Minibinder replacements against a Luteimonas DUF4189 domain-containing protein

Target sequence: MLFLATGFASAQTACPQGVAAGSAQCGPSSLVNPGSAADYVQPVPKIKWESSWGAIASDNKGIFGILTDLPSRRSAKKAAVEECRRRGGDGCSVNLVFKNQCAAVGASDENAFASGAPTIEEATARAMQRCRTANGEGECRVFYAGCSMAKRVW

Starting binder, 92 residues: MSVNEKREAVLDALSDIQNEFGDTEKEPQPDIDYFLSQLNPGELLKVLERLYLEIEAKSKHPDDPKYKAKMEELRELMRDFARAAAGEDAAQ

The site combines a basic helix of the target (R73, R74, K77) with neighbouring strands and loops that carry K46, W49, E50, W53 and K99. The binder meets it with helix 1, the following loop and helix 2. All structures and changes in binding here come from computation, not measurement. Each mutant is compared with the parent sequence, meaning the best design up to that point.

S15L+E27F changes a helix 1 serine that rests against target W53 and R73, and a loop glutamate that lies on target W49. With both in place, the binder is predicted to fall far short of the parent sequence. No reliable binding pose emerges. Leucine may be too bulky for the serine's space, though E27F could also contribute.

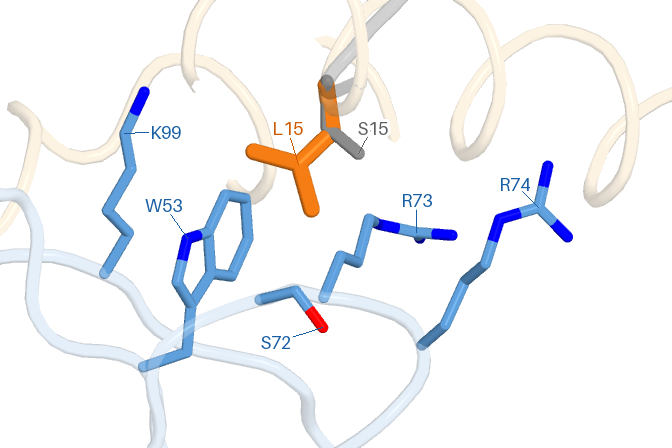
S15L on the parent's pose near target W53 and R73, with the old side chain gray, the new one orange and target residues blue. In every panel, a dashed line is a polar contact in that particular model; the text follows the consensus of the predictions, so the two can differ.

S15V+E27R replaces the same two residues, the neighbours of target W53, R73 and W49. Predicted affinity declines steeply, again without a dependable pose. Branched valine may fit poorly, or arginine may be repelled by this basic site.

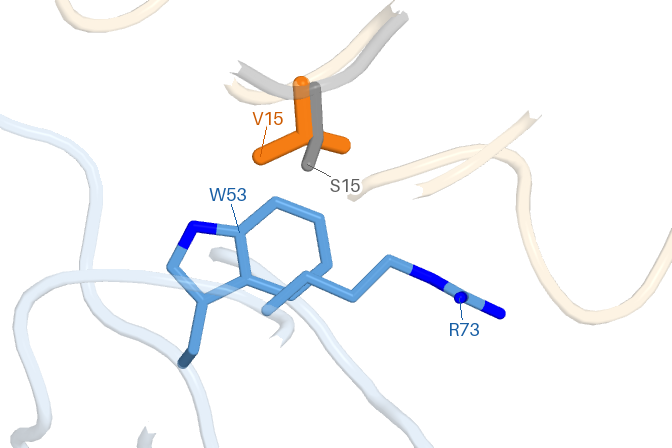
S15V on the parent's pose, beside target W53 and R73.

In N19K+T24K+L53K, binder N19 starts with a hydrogen bond to the backbone of target P71, T24 pairs backbone to backbone with target W49, and L53 in helix 3 has no stable contact. The modelled result is a gain in binding. Both hydrogen bonds survive, K19 and K24 each form a salt bridge with target E50, and K19 also lies against target S72, while binder Y34 leaves target L96. Pairing with E50 is the likely benefit, though no replacement is tested alone. This mutant becomes the parent sequence.

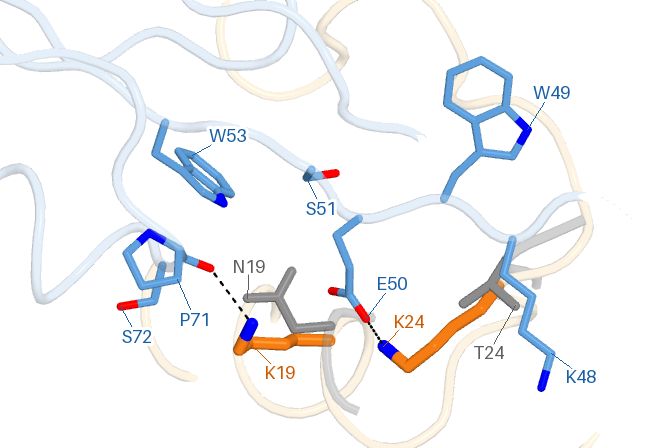
T24K and N19K with target W49, E50, P71 and S72.

L11D+Y34A alters a helix 1 leucine that leans on target R73 and a helix 2 tyrosine that now only grazes target Q101, G116 and R126. The mutant is expected to bind far less well than the parent sequence, and it has no trustworthy pose. Removing two large hydrophobic side chains may weaken the interface or the binder's own fold.

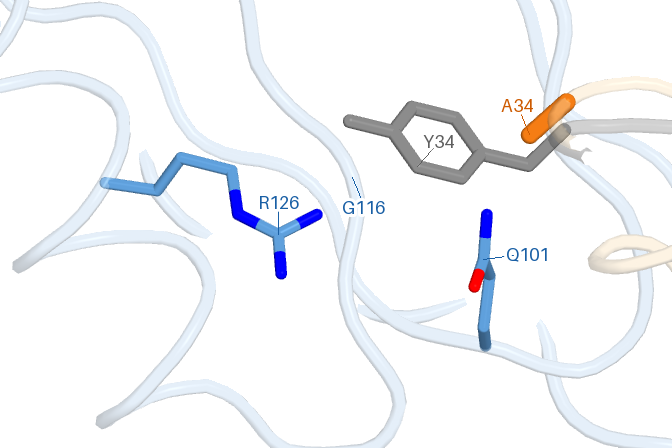
Y34A on the parent's pose, near target Q101, G116 and R126.

Q18E+I32D puts acids at positions in helices 1 and 2 that have no lasting target contact. Computed affinity improves on the parent sequence. E18 forms a salt bridge with target K99, while D32 stays out of contact. The bridge is the likelier cause, although extra negative charge may also suit a basic site in general. Both replacements join the parent sequence, which all later mutants build on.

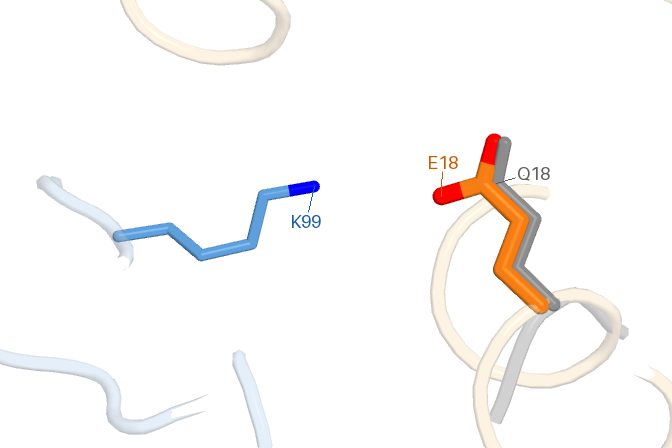
Q18E and target K99.

K24V+P28L changes two loop residues: K24, which engages target E50 and the W49 backbone, and P28, which sits on target W49 and A150. The prediction is a large loss of binding relative to the parent sequence. Neither new residue holds a contact, binder E27 leaves W49, and binder D33 loses its salt bridge to target R73. The loop appears to come away, perhaps because proline helped set its shape.

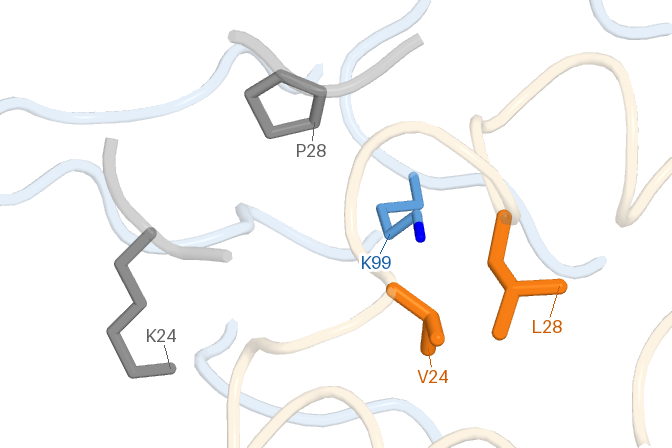
P28L and K24V near target K99, with the old binder laid onto the new pose.

S37T+V47A makes small changes in helices 2 and 3, at residues that do not steadily touch the target. The mutant is predicted to roughly match the parent sequence and is not kept. Binder P30 picks up a contact with target P118, but the replaced positions stay off the interface, which probably explains the tolerance.

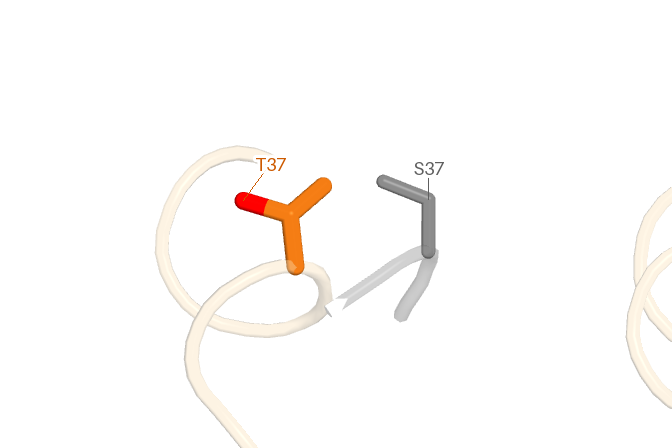
S37T, with no target residue close enough to draw.

E27P+E72R replaces the loop glutamate on target W49 and a helix 4 glutamate with no regular contact. Modelled affinity barely departs from that of the parent sequence, which is retained. P27 only brushes W49, R72 makes no stable contact, and binder D31 gains a hydrogen bond to target Q101. A glutamate at 27 thus seems dispensable.

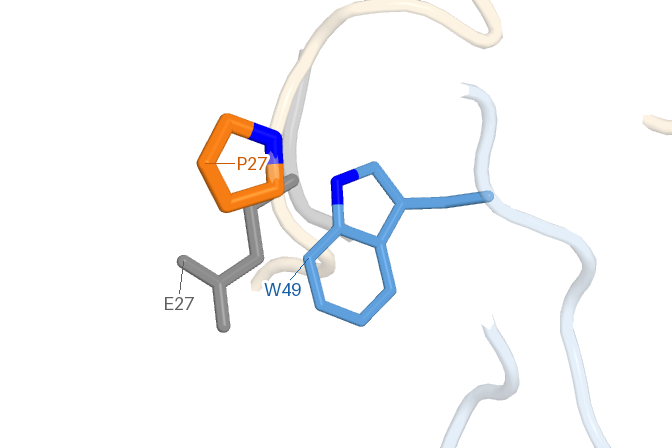
E27P beside target W49.

K26W+E27F+D33I changes K26, which grazes target W49, and E27, which lies on it. It also removes D33 in helix 2, which contacts target W53 and K99 and pairs with R73. Computed binding shows a loss relative to the parent sequence. The pose shifts: neither aromatic settles on the target, I33 only skims target Q101, and binder K19 and K24 let go of E50. New contacts from binder Q29 to K99, and from D32 and F35 to Q101, apparently do not compensate.

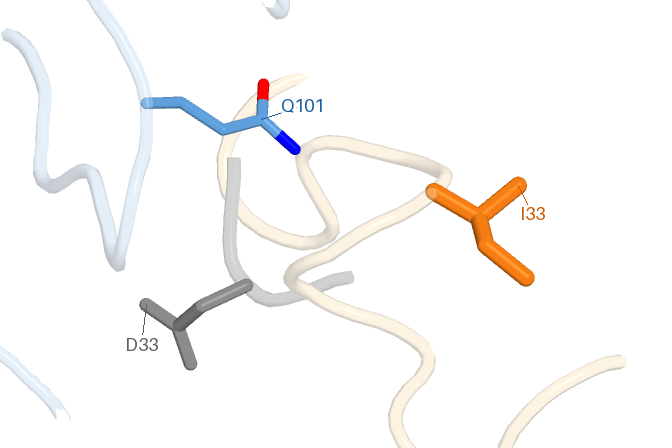
D33I near target Q101, with the old binder laid onto the new pose.

D12Y+K24I+E25R replaces three charged residues. Binder D12 bridges target R73, R74 and K77, K24 holds target E50 and the W49 backbone, and E25 bridges target K46 and K48. With these replacements, the binder is predicted to do far worse than the parent sequence. No convincing pose is found, plausibly because so many charge pairs go at once and R25 would face two lysines.

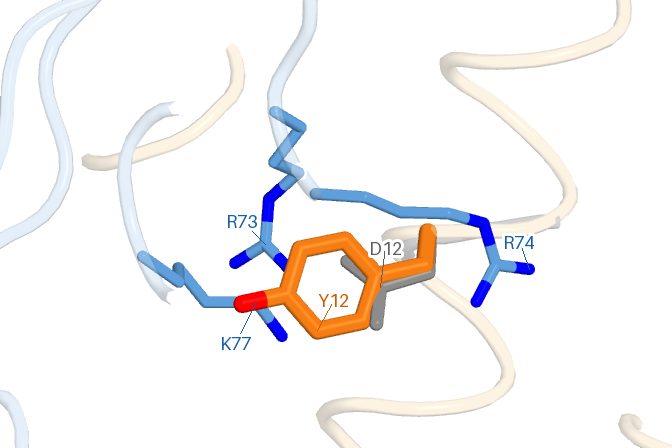
D12Y on the parent's pose, facing target R73, R74 and K77.

S15A+K19Q+K24Y trims the serine against target W53 and R73 and replaces both lysines that pair with target E50. Predicted affinity declines from the parent sequence. A15 keeps the serine's contacts, Y24 keeps the backbone bond and lies on target W49, and binder E25 gains packing with target K46. Q19, however, hardly reaches target P71 and S72. With neither residue now bridging E50, the lysines are the likelier source of the loss.

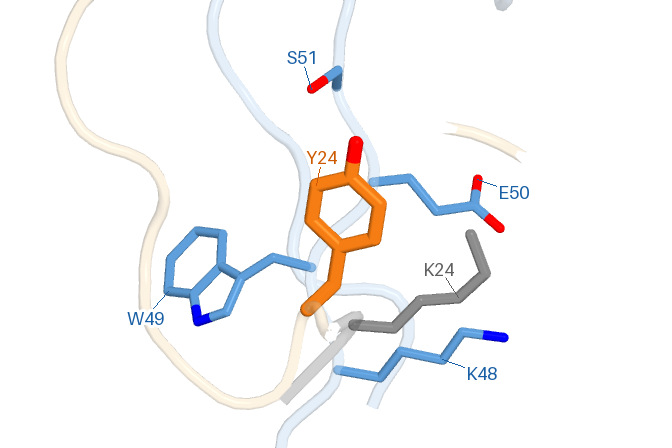
K24Y with target K48, W49, E50 and S51.

E8K+D16G removes two helix 1 acids: E8 pairs with target R73 and K77, and D16 with target R74. The computed result is much weaker binding than the parent sequence, with no reliable pose. Lysine probably repels the basic helix, while glycine gives up a salt bridge and may loosen the binder's helix.

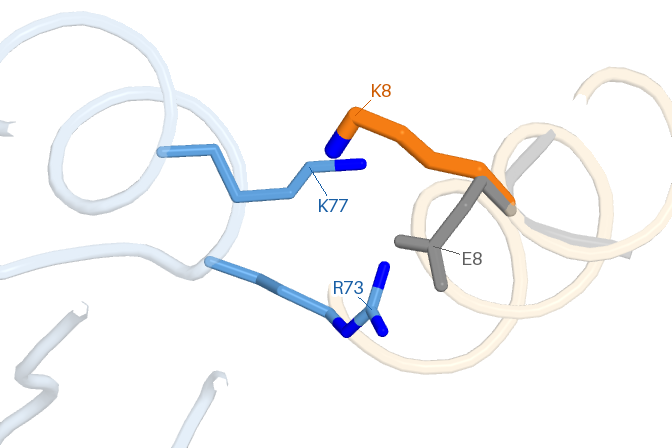
E8K on the parent's pose, facing target R73 and K77.

S15D+K24T+G42T changes the serine against target W53 and R73, the loop lysine on target E50 and W49, and a helix 3 glycine without steady contact. The mutant is expected to bind about as well as the parent sequence and is not adopted. D15 keeps the packing and adds hydrogen bonds to W53 and the R73 backbone. T24 keeps only the W49 backbone bond, and T42 stays clear. Elsewhere, binder E8 gains a backbone hydrogen bond with R73 and P30 meets target Q101 and P118, but D33 loses its R73 bridge. Gains and losses may cancel.

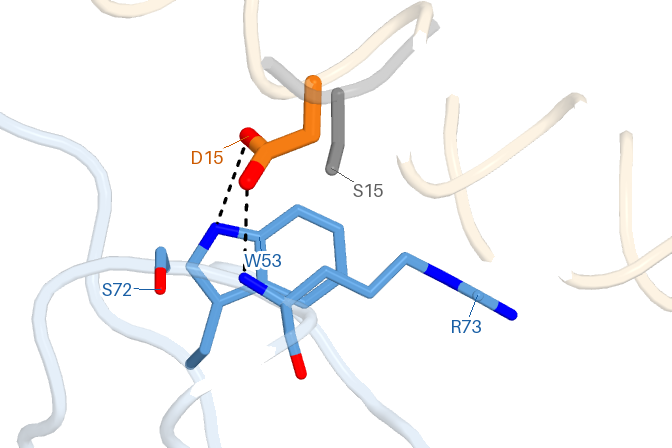
S15D among target W53, S72 and R73.

E8F+E27R+D33N removes two acids that pair with target R73 (E8 also reaches K77), along with the glutamate on target W49. Modelled affinity drops far below that of the parent sequence, and the pose is uncertain. Losing three negative charges and adding a positive one probably suits this site poorly.

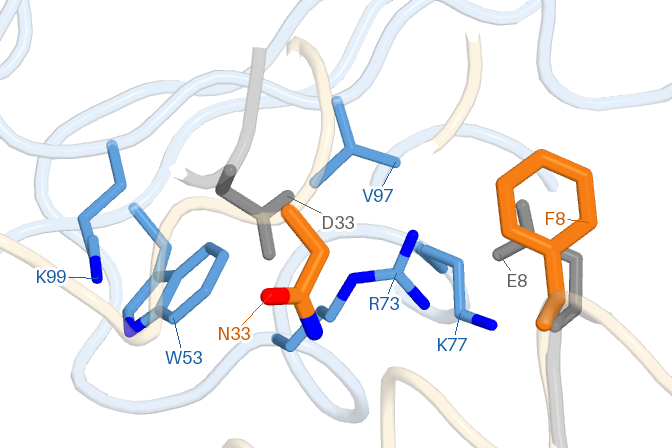
E8F and D33N on the parent's pose, near target W53, R73, K77 and K99.

E8K+D12V+E27R replaces two helix 1 acids that between them bind target R73, R74 and K77, plus the glutamate on target W49. The prediction is a large loss of binding against the parent sequence, without a credible pose. The basic helix would lose two acidic partners and face a lysine, which is the likely cause.

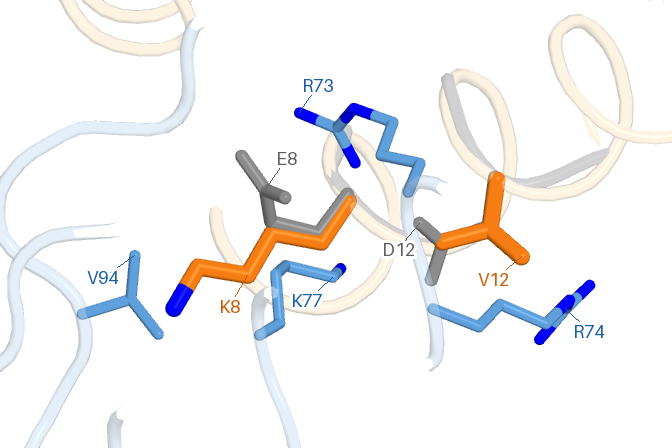
D12V and E8K on the parent's pose, near target R73, R74 and K77.

The best design overall carries Q18E+N19K+T24K+I32D+L53K. It is predicted to bind far better than the starting binder, with a confidently modelled interface.

Final sequence: MSVNEKREAVLDALSDIEKEFGDKEKEPQPDDDYFLSQLNPGELLKVLERLYKEIEAKSKHPDDPKYKAKMEELRELMRDFARAAAGEDAAQ

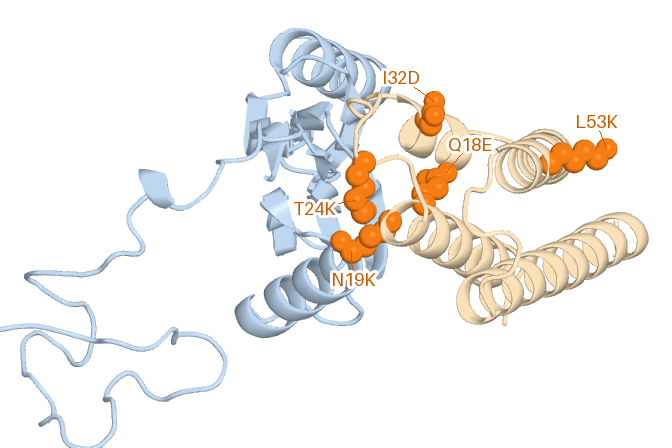
The final complex, with the target pale blue, the binder pale orange and side chains that differ from the start as orange spheres.

The predictions favor a binder that complements this target's charges. Acids at binder positions 8, 12 and 16 face target R73, R74 and K77, supported by L11 and D33, while E18 meets target K99 and E25 meets target K46 and K48. Target E50 calls for the opposite charge, supplied by lysines at 19 and 24. Threonine at 24 is tolerated in a mutant that keeps K19 and adds D15.

Position 15, against target W53 and R73, seems to suit a small or short polar side chain: serine, alanine and aspartate all keep the packing. The loop is favored with its position 24 backbone bonded to target W49 and with P28 resting on W49 and A150. Position 27 accepts proline as well as glutamate.

The predictions disfavor removing or reversing the helix 1 acids, branched hydrophobic residues at 15 or 24, arginine or phenylalanine at 27, and losing L11 together with Y34. Every mutant carries several replacements, so these preferences are inferences from combinations.